Q: Here are a nanobody and its target, a putative periplasmic or secreted bacterial lipoprotein.

Target: MPKRYTSRELIKLAEEYGWELVSVKGDHHNFKHQESRFVVTIVHPQKDVPIGRAVNTVKKIKLEVK

Starting nanobody: QVQLQESGGGLVQAGGSLRLSCAASERLFSAAGMGWFRQGPGKEREFAAAISKSGGSTYYADSVKGRFTISRDNDKNTVYLQMNSLKPDDTAVYYCAATYSRRARSLINEDYYIYWGQGTQVTVSS

Backbone model:
């Protein structure tokens, strides 16, 4: 089974992989990484991130997408 | 990696004072509001005090108002909790925590806090 993520876990993961917070707009936390063209946006707090969004967000965080 | 480290806990007599410290990484400290939460024996963890990222706003639980003062020292990347007129009911593990949220209602709510220290024990004897 795929791991389920909280928004807190996703933010911690992003920062562990070198993503930096660039803005907070409402509950939307926006992160950038020097090696990525994406902006990763994490809605926080969210105790149960939908599995499809979490999988896609983790792939971007780990730099596994182009 | 350790993002927050509390210190300054210990045993103190009722009426006494303690100052807790919470050292943060520079990256986290510059981006975050900071809070202190506490958990007494057999109790749920509760809000005690918070300070905004800028340091311009402070918030206190009613049970500690007038006795506790939160402050931040940007040169040391450290938040302090000065605790005066301590009572046995203040006995708890005190946790430092950090949030990116900027709203007052969020600063008093533990669900908005992302990074947490391991806690420091404060024991107030009668």
């Amino acid at each position: 089974m795929p791991k389920r993520y909280t928004s807190r876990e996703l933010i911690k993961l992003a920062e562990e992989y070198g993503w930096e917070l660039v803005s907070v707009k409402g509950d939307h936390h926006n992160f950038k990484h020097q090696e990525s063209r994406f902006v990763v946006t994490i809605v926080h707090p969210q105790k149960d991130v939908p599995i499809g969004r979490a999988v896609n967000t983790v792939k971007k965080i780990k730099l596994e997408v182009k | 990696q350790v993002q927050l480290q509390e210190s300054g806990g210990g045993l103190v007599q009722a009426g006494g004072s303690l100052r807790l410290s919470c050292a943060a990484s520079e990256r986290l400290f510059s981006a975050a509001g900071m809070g202190w939460f506490r958990q007494g024996p057999g109790k749920e963890r509760e809000f005690a005090a918070a300070i905004s990222k800028s340091g311009g706003s402070t918030y206190y639980a009613d049970s500690v108002k007038g006795r506790f003062t939160i402050s931040r020292d940007n040169d040391k990347n450290t938040v302090y909790l000065q605790m005066n007129s301590l009572k046995p009911d203040d006995t708890a593990v005190y946790y430092c925590a950090a949030t990116y949220s900027r709203r007052a209602r969020s600063l008093i709510n533990e669900d908005y806090y992302i990074y947490w220290g391991q806690g420091t024990q404060v024991t107030v004897s009668s």

How does the starting design sit?

A: Mostly on its CDR3 loop. Numbering sequentially along each chain, the binder's Tyr100, Tyr113, Ile114 and Tyr115 meet a target helix bearing Arg8, Ile11, Lys12 and Glu15, while its Tyr112 lies against the target's His44 and Pro45. Binder residues Arg27 (in CDR1), Arg103 and Asp111 form salt bridges with target residues Glu15, Asp27 and Lys47, respectively. Every structure and binding outcome here is computed, not measured. Each step mutates the reference, meaning the best design so far.

Q: The first step is A32S, at a CDR1 alanine with no steady target contact. What is the expected outcome?

A: Binding likely improves, so this becomes the reference. Ser32 makes no steady contact either, and the binder's Ile114 stops packing against the target's Lys12. The contacts don't explain the gain.

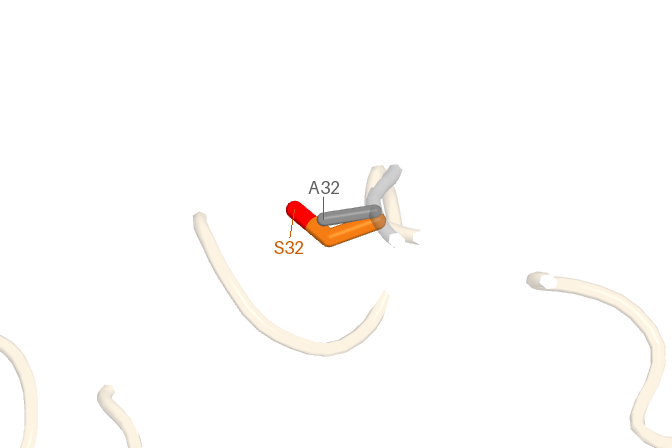
A32S, with no target residue near enough to draw; close-ups show old side chains in gray, new ones in orange and target residues in blue. Each close-up shows one of several predicted models, with close polar atoms joined by dashes; a bond that most other predictions lack is treated as absent in the text.

Q: Next come Y100H and I114F in CDR3. Tyr100 hydrogen-bonds to the target's Glu15 and packs against it, Leu21 and His29. Ile114 rests on the target's Ile11 and His44, with a backbone hydrogen bond to Arg8. Keep or toss?

A: Toss; predicted binding is far worse, with no reliable pose. Histidine may be too short to replace tyrosine, or phenylalanine too bulky to replace isoleucine.

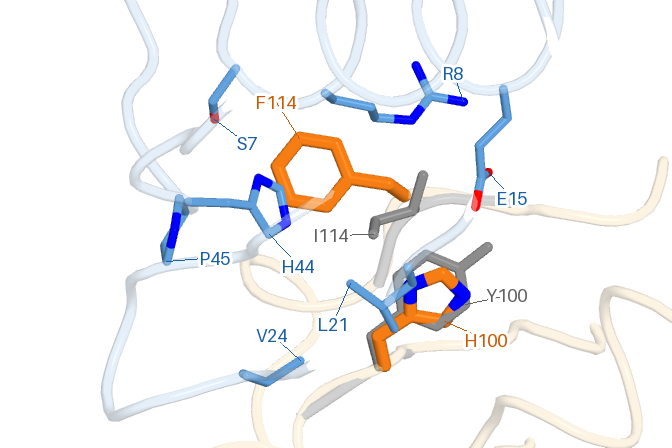
Y100H and I114F overlaid on the reference pose, near target Arg8, Glu15, Leu21 and His44.

Q: Do R27F and D111S improve affinity? Arg27 pairs with the target's Glu15, and Asp111 now packs against its Pro45.

A: No, predicted affinity drops sharply, and the binder's placement is uncertain. Phenylalanine cannot form the salt bridge, a plausible cause, though D111S may contribute.

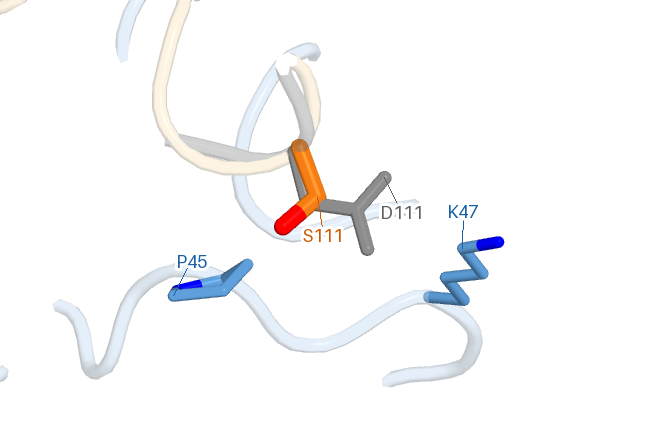
D111S overlaid on the reference pose, near target Pro45 and Lys47.

Q: Ser101 in CDR3 has no steady target contact. Does S101Q make the association less stable?

A: Yes, much less stable in the prediction. No dependable pose emerges to show why glutamine fares poorly in this version of the loop.

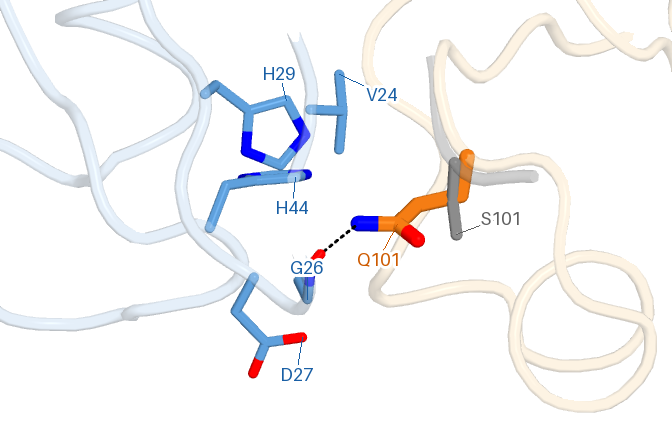
S101Q beside target Val24, Gly26, Asp27, His29 and His44.

Q: Would I regret ordering R27S with Y115L? Arg27 has its salt bridge to the target's Glu15, while Tyr115 in CDR3 hydrogen-bonds to that glutamate and packs against Lys12.

A: Probably; modelled binding gets far worse, without a settled pose. Two polar partners of Glu15 go at once, which may be the problem.

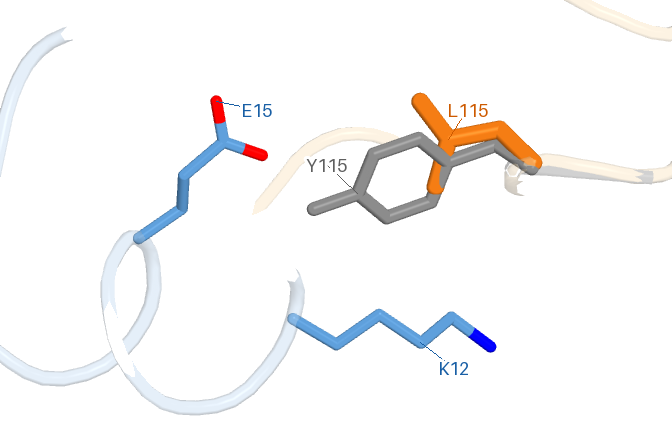
Y115L overlaid on the reference pose, near target Lys12 and Glu15.

Q: What is expected of I114P, at the isoleucine touching the target's Arg8, Ile11 and His44?

A: Binding is likely to be severely impaired, and no clear pose results. Proline constrains the backbone and lacks both an amide hydrogen and isoleucine's reach, so it may disrupt hydrogen bonding and packing alike.

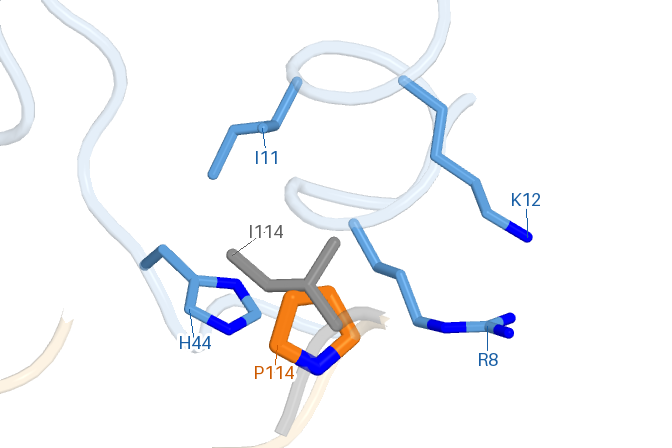
I114P overlaid on the reference pose, near target Arg8, Ile11, Lys12 and His44.

Q: Take A31N in CDR1 and R103S in CDR3. Neither old residue has a steady target contact in the reference. Keep or toss?

A: Keep; predicted binding improves, and both carry forward. Asn31 packs against the target's Leu21, while Ser103 makes no steady contact. The added packing may help, as may shedding a positive charge against a lysine-rich target, but the two mutations can't be separated.

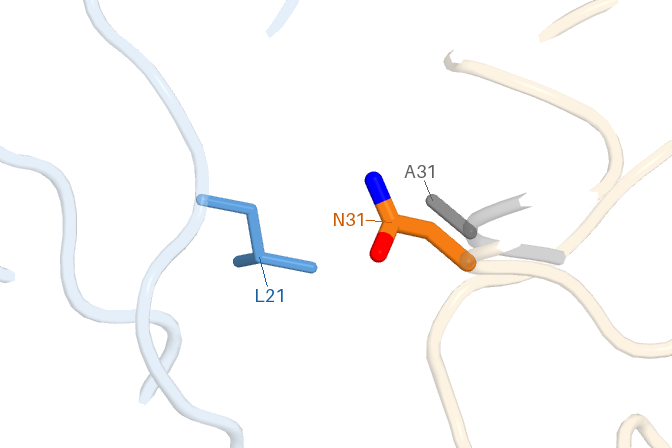
A31N beside target Leu21.

Q: On that reference, do S101Q and R102D improve affinity? In CDR3, Ser101 only grazes the target's His29, and Arg102 has no steady contact.

A: Yes, predicted affinity improves, and the pair joins the reference. Gln101 hydrogen-bonds to the target's Asp27 side chain and Gly26 and His44 backbones, and packs against His29. Asp102 has no steady contact, and the binder's Asn31 leaves Leu21.

Glutamine's long side chain ends in an amide that both donates and accepts hydrogen bonds, which suits this polar patch. Yet S101Q alone fared badly earlier, so its value seems to depend on R102D, the previous step's mutations, or both.

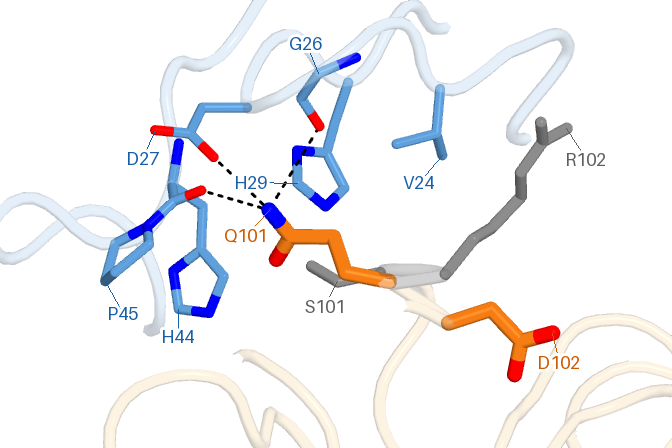
S101Q and R102D near target Gly26, Asp27, His29 and His44.

Q: Do Q101S and Y112G make the association less stable? Gln101 holds that network, and Tyr112 packs against the target's Pro45 with a backbone hydrogen bond to His44.

A: Yes, it is predicted to be less stable. Ser101 has no steady contact, and Gly112 keeps the backbone bond but loses the packing. The binder's Asn31 returns to Leu21, and the backbone bond to the target's Arg8 shifts from Ile114 to Tyr113. Either shortened side chain could account for the decline.

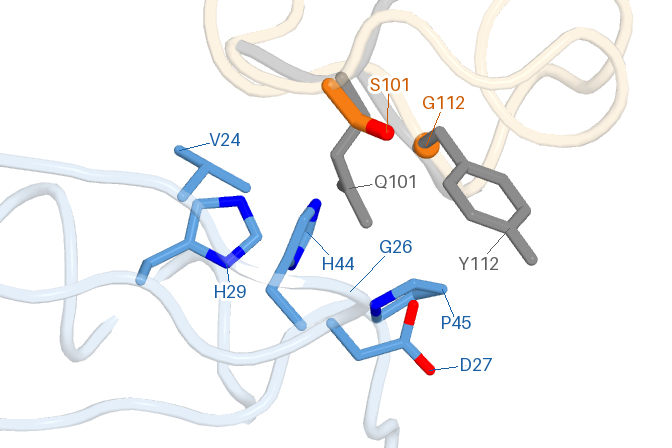
Q101S and Y112G near target Gly26, Asp27, His29, His44 and Pro45.

Q: Would I regret ordering N31L with D111P? Asn31 has no steady contact, and Asp111 just brushes the target's His44, Pro45 and Lys47.

A: Not really; predicted binding is about the same, so the reference stays. Leu31 makes no steady contact, while Pro111 gains a backbone hydrogen bond to His44. Neither original side chain seems essential here.

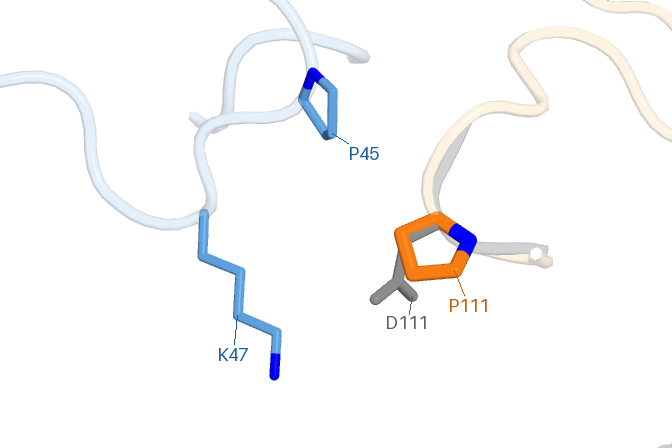
D111P beside target Pro45 and Lys47.

Q: What is expected of Y100I with Y112F? Tyr100 contacts the target's Glu15, Leu21 and His29, and Tyr112 its His44 and Pro45.

A: Binding is likely much weaker, with no trustworthy pose. Phenylalanine keeps the ring at 112, whereas isoleucine removes both ring and hydroxyl at 100. That makes Y100I the likelier cause, though it isn't isolated.

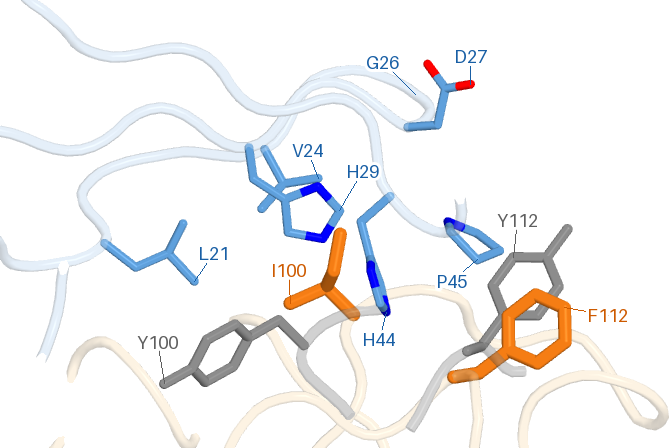
Y100I and Y112F near target Leu21, Val24, His29, His44 and Pro45.

Q: D111N alters the aspartate lightly touching the target's Lys47, and I114Q the isoleucine against its Ile11 and His44. Keep or toss?

A: Toss; computed binding worsens greatly, and the pose is unresolved. Position 111 accepted proline, so suspicion falls mainly on placing a polar amide against the target's hydrophobic Ile11.

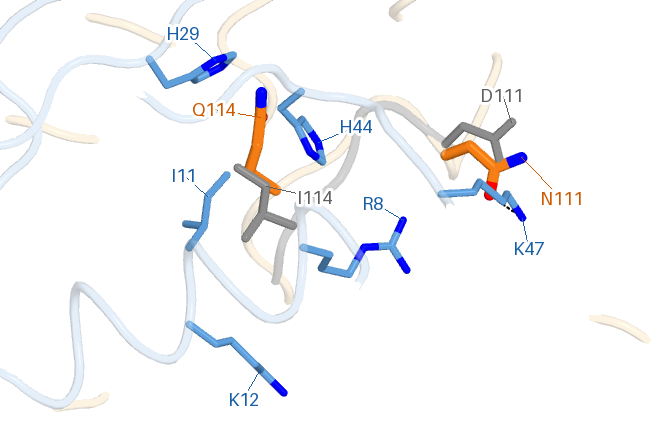
I114Q and D111N near target Arg8, Ile11, His44 and Lys47.

Q: Do R27I and Y115F improve affinity? Both old residues make polar contacts with the target's Glu15, and Tyr115 also packs against it and Lys12.

A: No, predicted affinity falls steeply. Ile27 has no steady contact, while Phe115 preserves the packing but lacks the hydroxyl for a hydrogen bond. This suggests that packing alone can't replace Glu15's polar partners, though their individual shares are unknown.

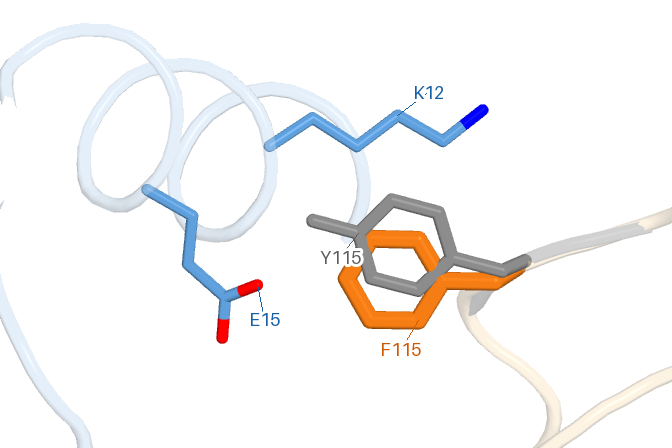
Y115F beside target Lys12 and Glu15.

Q: Does I114Y, again at the position against the target's Ile11 and His44, make the association less stable?

A: Yes, far less stable by prediction, with no convincing pose. The space between the target's helix and His44 may fit isoleucine's shape too closely to admit an aromatic ring.

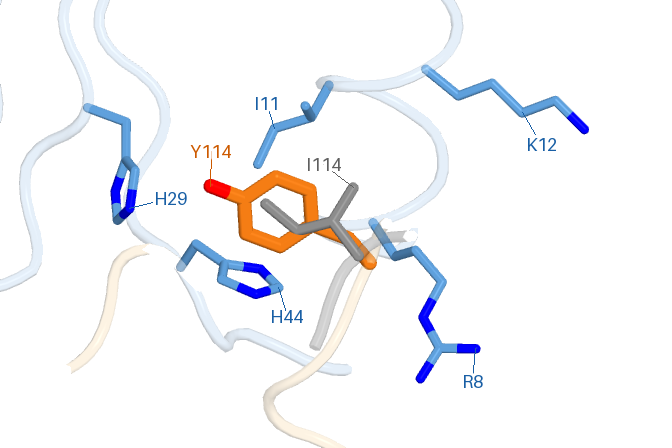
I114Y near target Arg8, Ile11, Lys12, His29 and His44.

Q: Tyr113 in CDR3 makes only glancing contact with the target's Arg8 and His44. Would I regret ordering Y113L?

A: Probably; expected binding is far worse, and the binder has no well-defined placement. Such light contacts don't explain that. The tyrosine may support the loop's own shape.

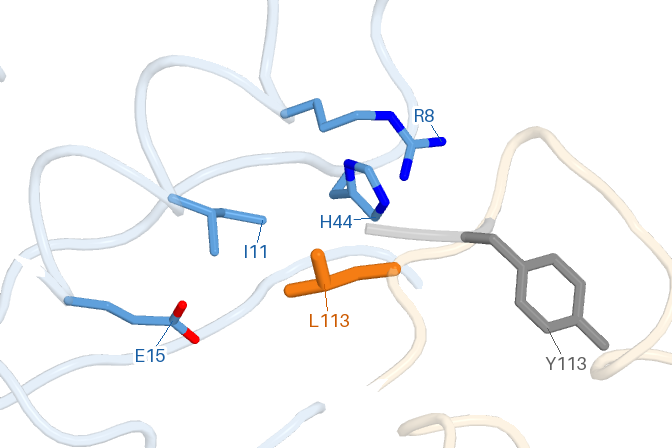
Y113L near target Arg8, Ile11, Glu15 and His44.

Q: What is expected of I114L with Y115F? Ile114 touches the target's Arg8, Ile11 and His44, and Tyr115 its Lys12 and Glu15.

A: Likely a large loss of binding, with no reliable pose. Both mutations look conservative, but leucine branches differently from isoleucine, and phenylalanine cannot hydrogen-bond to Glu15. Either could be responsible.

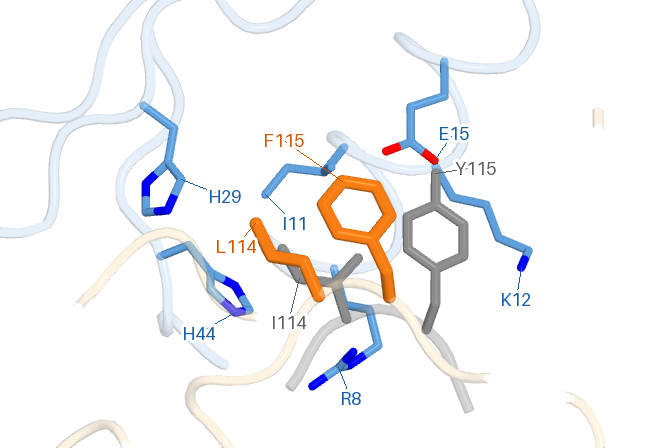
I114L and Y115F near target Arg8, Ile11, Lys12, Glu15 and His44.

Q: Y100W replaces the tyrosine that hydrogen-bonds to the target's Glu15 and packs against Leu21 and His29. Keep or toss?

A: Toss; predicted binding is far worse. Trp100 lies along the target's Leu21, Val22, Ser23 and Val24, losing Glu15 and His29. The binder's Arg27 trades its salt bridge for a hydrogen bond to the Leu21 backbone, and backbone bonds to the target's Arg8 and His44 pass from Ile114 and Tyr112 to Asp111. The larger ring appears to shift the whole interface.

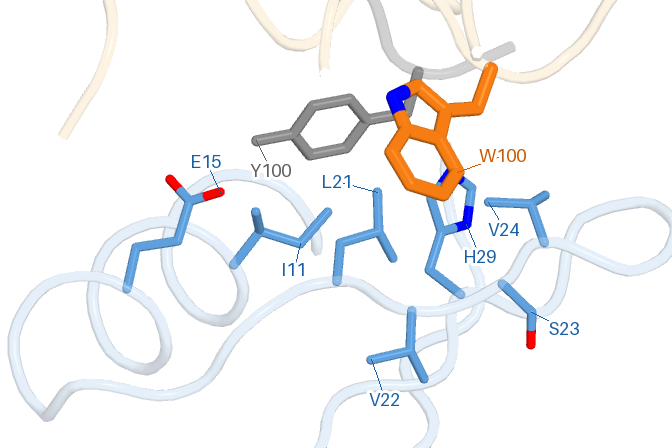
Y100W near target Glu15, Leu21, Val22, Ser23, Val24 and His29.

Q: Which design is best overall?

A: The one carrying A31N, A32S, S101Q, R102D and R103S. It is predicted to bind far better than the start, with a confidently modelled interface.

Its sequence: QVQLQESGGGLVQAGGSLRLSCAASERLFSNSGMGWFRQGPGKEREFAAAISKSGGSTYYADSVKGRFTISRDNDKNTVYLQMNSLKPDDTAVYYCAATYQDSARSLINEDYYIYWGQGTQVTVSS

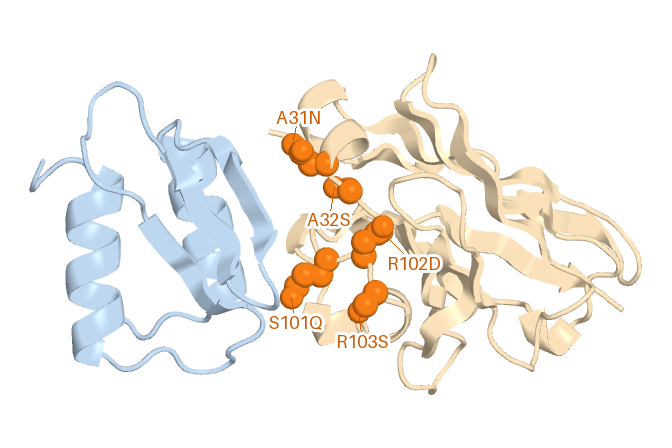
The final complex, with the target pale blue, the binder pale orange and side chains that differ from the start as orange spheres.

Q: What does this target want from a binder?

A: The predictions favor three binder partners for the target's Glu15: a positive charge from Arg27, and hydroxyls from Tyr100 and Tyr115, whose rings also provide packing. Arg27 and Tyr115 were only mutated in pairs, so their separate importance is inferred.

They favor a branched hydrophobic side chain, specifically isoleucine, at binder position 114, against the target's Ile11 and His44. Backbone hydrogen bonds from Ile114 to the target's Arg8 and from Tyr112 to its His44 accompany that packing, and Tyr112's ring covers Pro45. Glutamine at 101 suits the target's polar Gly26, Asp27 and His29 patch, but was favorable only in a design that also carried Asn31, Asp102 and Ser103.

Binder positions 31 and 111 appear more tolerant. The predictions argue against stripping Glu15 of its partners, enlarging Tyr100, replacing Ile114, or assuming that a lightly contacting residue such as Tyr113 is free to change.